Interviewer: How does a small protein grip a site where an exposed strand and hydrophobic side chains lie among lysines and arginines? That is the problem posed by the ribonuclease P protein component from the Patescibacteria group.

The target is: MLPRANRLVKESEFKQVAQKARPLHSQFLILKKIPFHDNPTVFGLVISAKVSKKAVVRNQIRRRLRAILRSGLPNIASGFKVMLVVKNAMIGRNFKEIESDLNGLLKKSNLL

The starting minibinder is: MARLYNFDVDLKESVDSDGTLFATMTVKAYADDDDDDEDEVTVTVRAKFDASDIIDDDDILVKVFDLALEALQ

The two are predicted to dock like this:
Amino acid sequence: MLPRANRLVKESEFKQVAQKARPLHSQFLILKKIPFHDNPTVFGLVISAKVSKKAVVRNQIRRRLRAILRSGLPNIASGFKVMLVVKNAMIGRNFKEIESDLNGLLKKSNLL
Amino acid sequence: MARLYNFDVDLKESVDSDGTLFATMTVKAYADDDDDDEDEVTVTVRAKFDASDIIDDDDILVKVFDLALEALQ
């Protein structure tokens, strides 16, 4: 089976277009997107140890972001590779705050 | 159906007397819903920037992560 890194690298168009696009910010997140023509949209959730060194905290943030993205999938535009980078401001936020922030960012980026 | 990927990153940075930023990032990549131990990949990249070109910590993180994605090729 091919290593996961090789699967990610085969989407190499991801890096070149993203380098030319400016990131979009919300209060809790940074979003970058690149075209992924003729494919469903894929998401990368990037969390730094600076946000929390505790895996349980990072995994909670991931679970919440996943739930929001999955519930919105029918309305999310296809054909993109999307990176979501978690900011330190995410720490301690409840689900409703995160949901409102992510959905607003998705709308601002024309993904919703 | 959109697919979800996870990236855990650890960013270390320092600035020398000449104003050069040295950044080292370790990226752990894995897919959602899988056994992380079997599909996990780790890559480490080291990058140099002019510290005067950096606005904030989020900017450094995004720039070094973009370079880490390039290094995964």

Designer: The binder pairs its first strand with a target strand, lays a helix alongside, and meets positive charges with carboxylates. Every structure and change in binding here is a computational prediction, unconfirmed by measurement.

Interviewer: What do L4A, L61A and L69K do?

Designer: They are predicted to be severely damaging. Binder Leu4, in the first strand, lies against target Phe43 and Arg66, while the helix's Leu61 and Leu69 touch target Val85 and Met83. Without these leucines no reliable pose emerges, plausibly because too much hydrophobic surface disappears. The starting design remains the current lead.

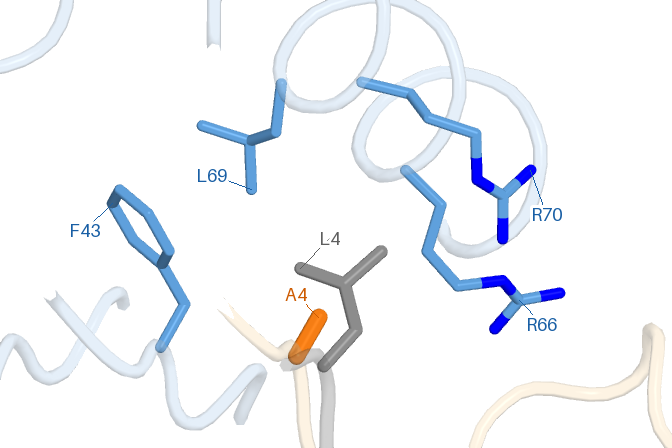
L4A near target Phe43 and Arg66, with the old side chain gray, the new orange and target residues blue. In every panel, a dashed line is a polar contact in that particular model; only those that persist from model to model count as bonds in the text.

Interviewer: And D35T with E38D?

Designer: This is a better predicted binder and becomes the current lead. The pose shifts, but neither loop position steadily touches the target before or after, so contacts don't explain the gain.

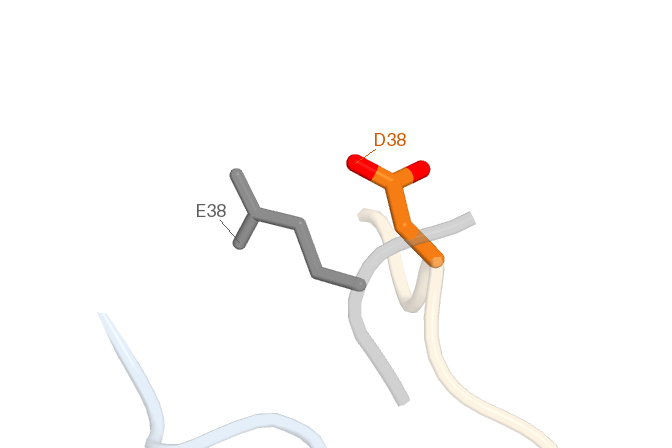
E38D, with no target residue close enough to draw.

Interviewer: What about Y5F and E13T, in the first strand?

Designer: They are predicted to be tolerated, but aren't kept. Binder Phe5 retains tyrosine's backbone hydrogen bonds to target Phe43 and Leu45, which need no hydroxyl, and touches target Val42 but no longer Leu8. Position 13 has no steady partner in either design.

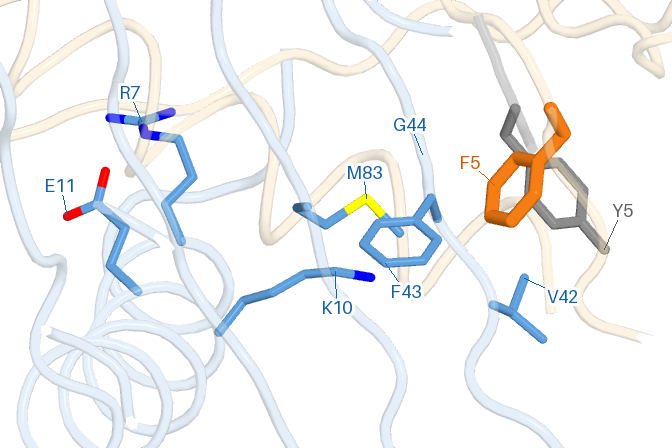
Y5F near target Val42, Phe43 and Gly44.

Interviewer: How do V9I and D36E fare?

Designer: The modelled interface deteriorates, so both are dropped. Binder Val9 rests on target Val46 and Ser48 and pairs with the backbone of Ile47 and Ala49. In a different pose, isoleucine keeps only Val46 and Ile47, suggesting that extra bulk frays the pairing. Loop position 36 stays unengaged.

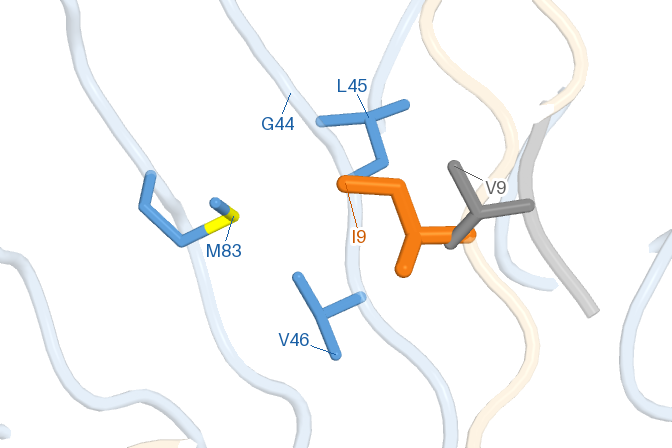
V9I near target Leu45 and Val46, with the old binder overlaid on the new pose.

Interviewer: What comes of A2L, L4M and Y5F?

Designer: They are predicted to stabilize the complex and are carried forward. Just before the strand, binder Ala2 touches target Phe43 and Leu73; leucine also reaches Arg66, Leu69 and Arg70 on the target helix. As the pose shifts, binder Met4 trades target Phe43 for Leu45, and binder Phe5 keeps its pairing. Leucine's wider coverage may explain the gain, though no variant isolates it.

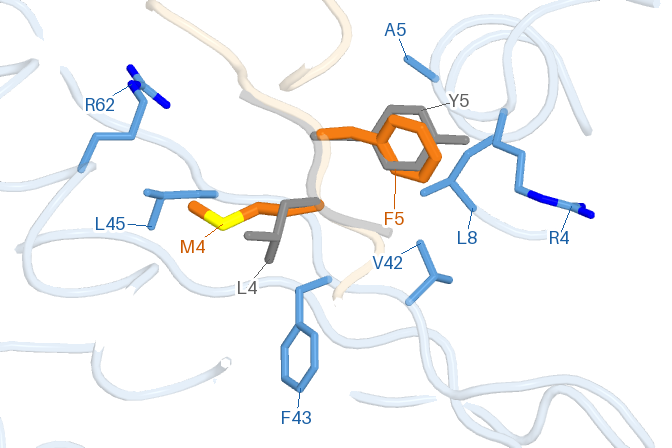
Y5F and L4M near target Val42, Phe43 and Leu45.

Interviewer: And E13R with L61E?

Designer: That makes a poorer predicted binder, which is set aside. On the binder helix, Glu61 replaces leucine's packing against target Ser48 with a hydrogen bond and forms a salt bridge to target Lys50. However, binder Arg13 forfeits glutamate's bridge to that lysine, and binder Val62 leaves target Ile30. The new polar contacts apparently don't compensate.

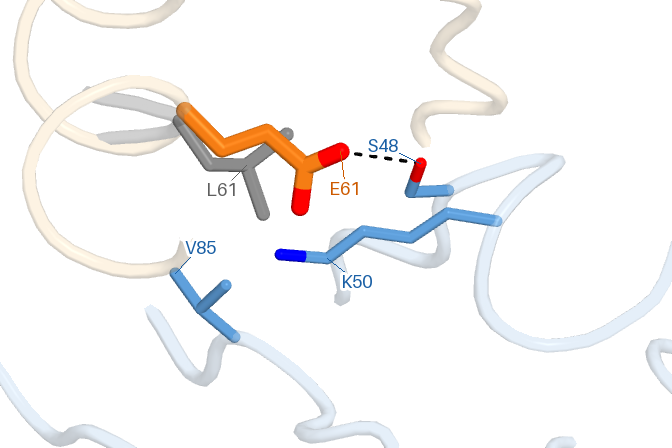
L61E near target Ser48, Lys50 and Val85.

Interviewer: What happens with F7A and L69I?

Designer: They are predicted to destabilize the complex and aren't retained. Binder Ala7 preserves the strand pairing but loses the ring's contact with target Gly44. On the helix, binder Ile69 loses leucine's contact with target Phe14. Either loss of packing could matter.

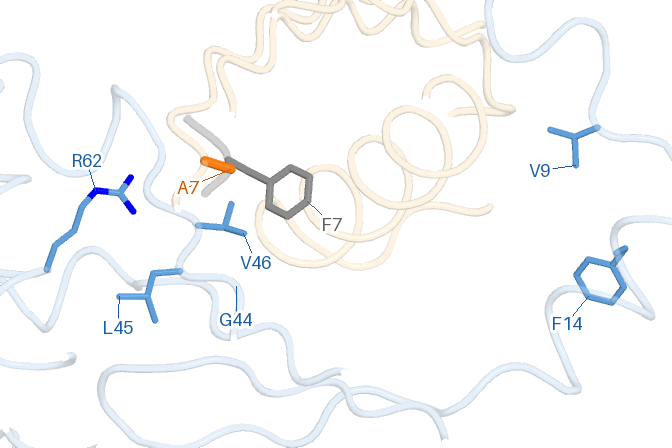
F7A near target Phe14, Gly44 and Val46.

Interviewer: And F7W with V41D?

Designer: The step is predicted to be damaging, so the current lead stands. Binder Trp7 keeps phenylalanine's contacts and adds target Phe14, while Asp41, in the binder's third strand, newly touches target Ala5. But the pose shifts and binder Asp32 loses its packing against target Arg66, so local gains may carry costs elsewhere.

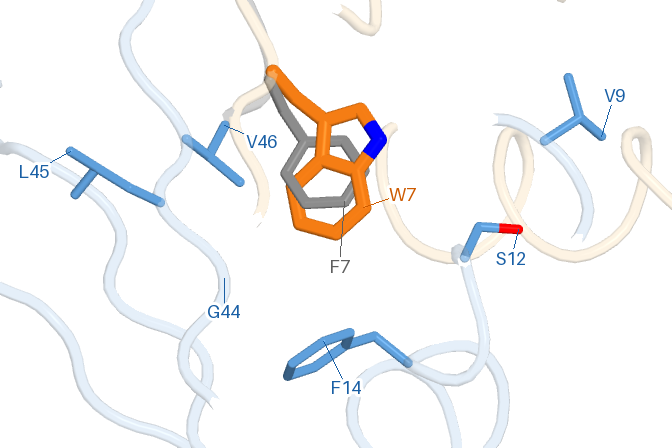
F7W near target Phe14, Gly44 and Val46.

Interviewer: What about V9N, D66F and E70N?

Designer: The modelled interface deteriorates sharply, and none is kept. Binder Asn9 loses valine's backbone pairing and only grazes target Val46 and Ser48. In the binder helix, Phe66 spreads over target residues including Val17, Ile34 and Met83 but gives up aspartate's salt bridge to Lys32. Binder position 70 switches its hydrogen bond from target Gln19 to Lys81. Broader packing seems a poor exchange for the lost pairing and charge.

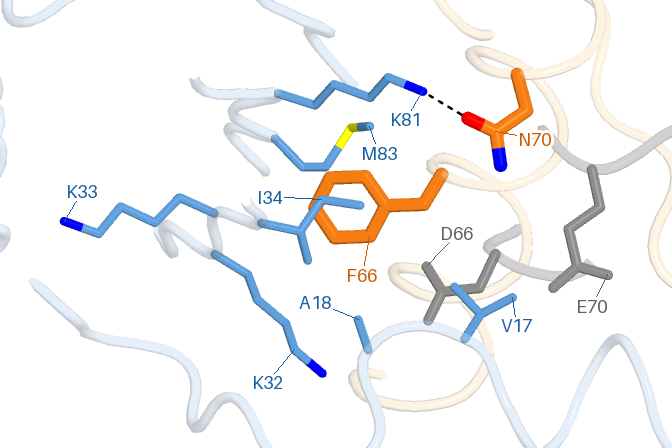
D66F and E70N near target Lys32, Lys81 and Met83, with the old binder overlaid on the new pose.

Interviewer: How do F5M, V9W and D32F fare?

Designer: They give a far poorer predicted binder and are discarded. In the current lead, Phe5 and Val9 pair with the target strand, and loop residue Asp32 bridges to target Arg66. The variant has no dependable pose, so crowding at position 9 and the missing charge are only possible causes.

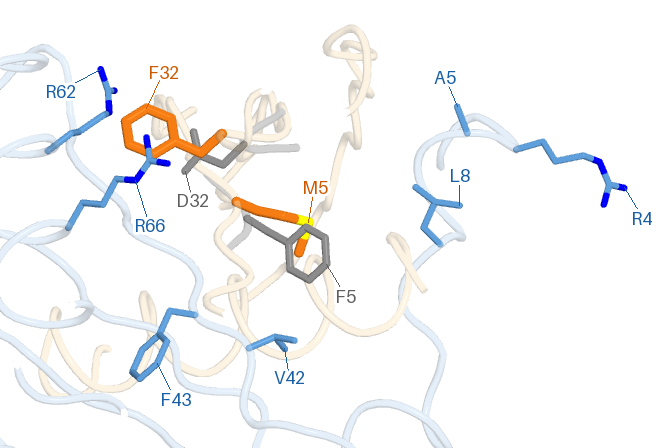
F5M and D32F near target Val42, Phe43 and Arg66.

Interviewer: And E70L with L72M, near the helix's end?

Designer: They are predicted to be advantageous and join the current lead. Binder Glu70 touches target Lys15 and hydrogen-bonds to Gln19; leucine lies against both, plausibly using their nonpolar stems. Binder Met72 just brushes target Leu8, where leucine has no steady contact. The pose shifts too, and neither substitution can claim sole credit.

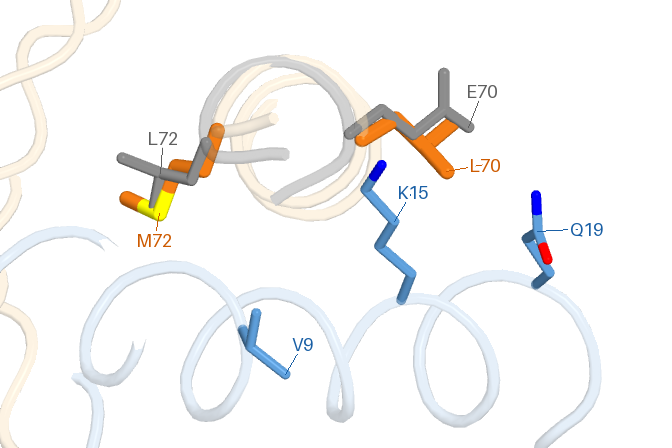
E70L and L72M near target Val9, Lys15 and Gln19.

Interviewer: What do L11P and E40S do?

Designer: They are predicted to destabilize the complex greatly and are dropped. Binder Pro11 touches target Lys50 more fully than leucine does, but binder Glu13 loses its bridge there, and the helix loses contacts with target Ile30 and Val46. Proline, lacking an amide hydrogen, may distort the first strand. Loop position 40 skims target Arg4 either way.

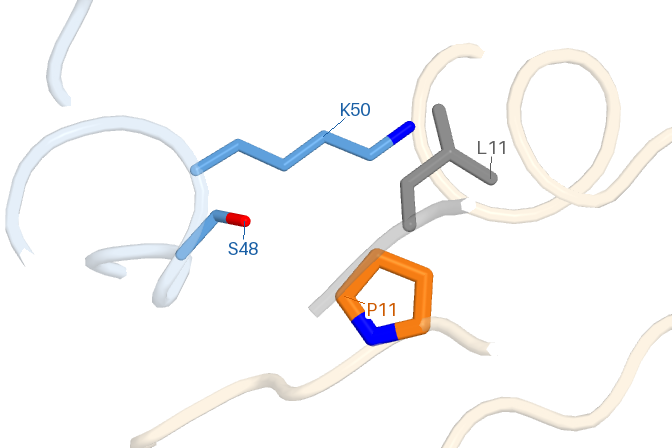
L11P near target Ser48 and Lys50.

Interviewer: And L69I with Q73N?

Designer: This step is predicted to be very damaging and isn't adopted. Binder Leu69 sits against target Phe14 and Ala18, and the terminal Gln73 against target Ser12 and Lys15. In the shifted pose, isoleucine merely grazes target Lys81 and asparagine has no steady partner. Both L69I variants lose target Phe14, hinting that a beta-branched side chain suits this helix position poorly.

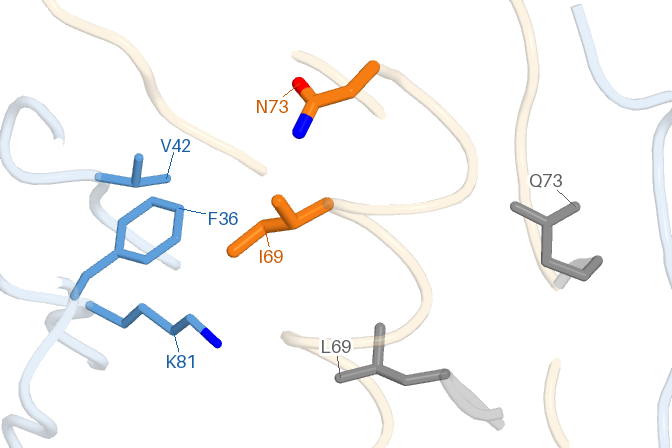
L69I and Q73N near target Phe36, Val42 and Lys81, with the old binder overlaid on the new pose.

Interviewer: What follows from F7L, V41Y and V62D?

Designer: A much poorer predicted binder, so the current lead stays. Binder Leu7 keeps backbone pairing with target Leu45 but loses Ile47. Binder positions 41 and 62 lose target Leu8 and Ile30 respectively, and binder Asp8 loses its bridge to target Arg58. A carboxylate facing hydrophobic Ile30 may help displace the binder.

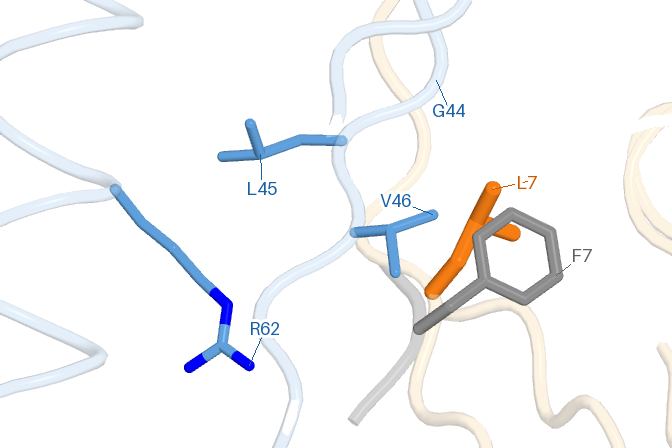
F7L near target Gly44, Leu45 and Val46.

Interviewer: How about L21I and D36K?

Designer: The modelled interface is essentially unchanged, and neither is kept. These positions, in the second strand and a loop, make no lasting target contact before or after, which may explain the indifference.

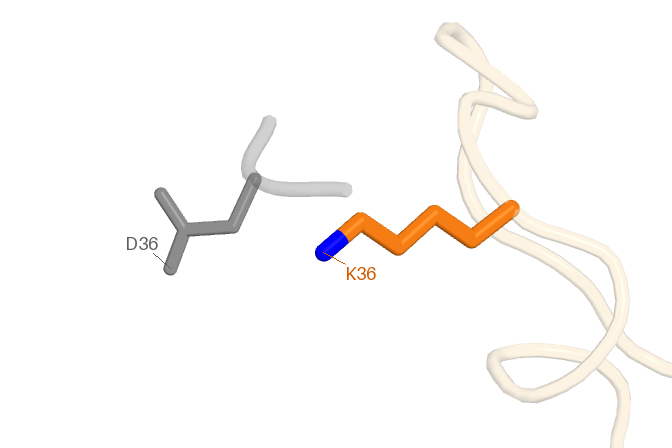
D36K, with the old binder overlaid on the new pose and no target residue close enough to draw.

Interviewer: And F5E with E40M?

Designer: They are predicted to be tolerated, without displacing the current lead. Binder Glu5 exchanges contact with target Glu11 for Phe14 and approaches the like-charged target Glu13, yet its backbone pairing survives. Binder Met40 loses glutamate's glancing contact with target Arg4. A new bridge from binder Asp57 to target Lys50 may offset any repulsion.

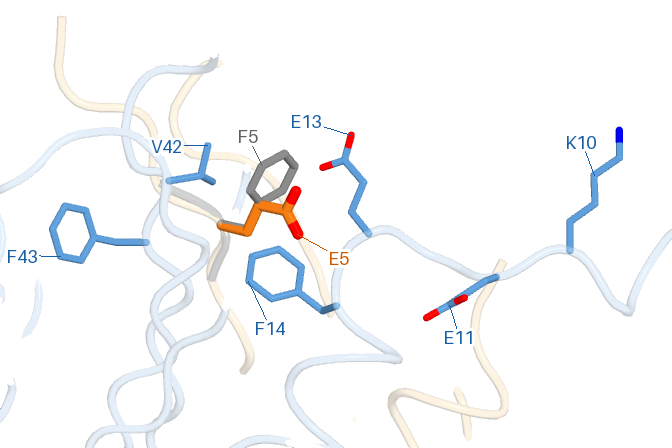
F5E near target Glu11, Glu13 and Phe14.

Interviewer: Which design is best overall?

Designer: The one carrying A2L, L4M, Y5F, D35T, E38D, E70L and L72M, a far better predicted binder than the start, with a confidently modelled interface.

Its sequence is: MLRMFNFDVDLKESVDSDGTLFATMTVKAYADDDTDDDDEVTVTVRAKFDASDIIDDDDILVKVFDLALLAMQ

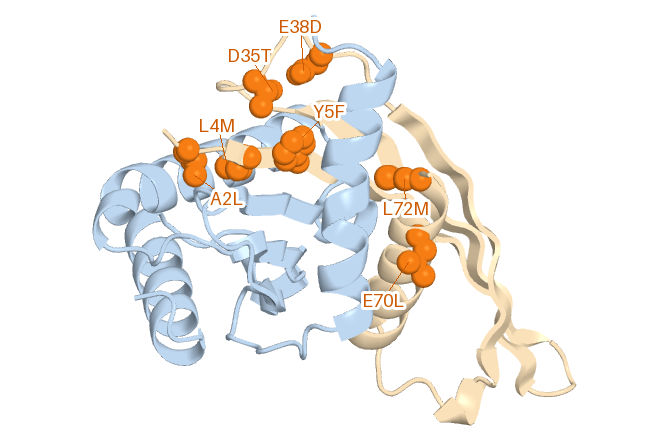
The final complex, with the target pale blue, the binder pale orange and side chains that differ from the start as orange spheres.

Interviewer: What does this target want from a binder?

Designer: The predictions favor a strand whose positions 3, 5, 7 and 9 pair with the target backbone from Phe43 to Ala49. Binder position 5 accepts aromatic or acidic side chains, whereas every variant replacing Phe7 or Val9 fares worse, though always alongside other substitutions.

Around that strand, they favor hydrophobic side chains: binder Leu2 and Met4 near target Phe43 and Arg66, and Val62, Phe65, Leu69 and Leu70 along the binder helix. Carboxylates complete the interface, with binder Asp8 meeting target Arg58 and Arg62, and binder Glu13, Asp32 and Asp66 meeting target Lys50, Arg66 and Lys32 respectively. They argue against proline in the pairing strand, charges at helix positions 61, 62 and 69, and gaining extra contact at the expense of backbone pairing or existing salt bridges.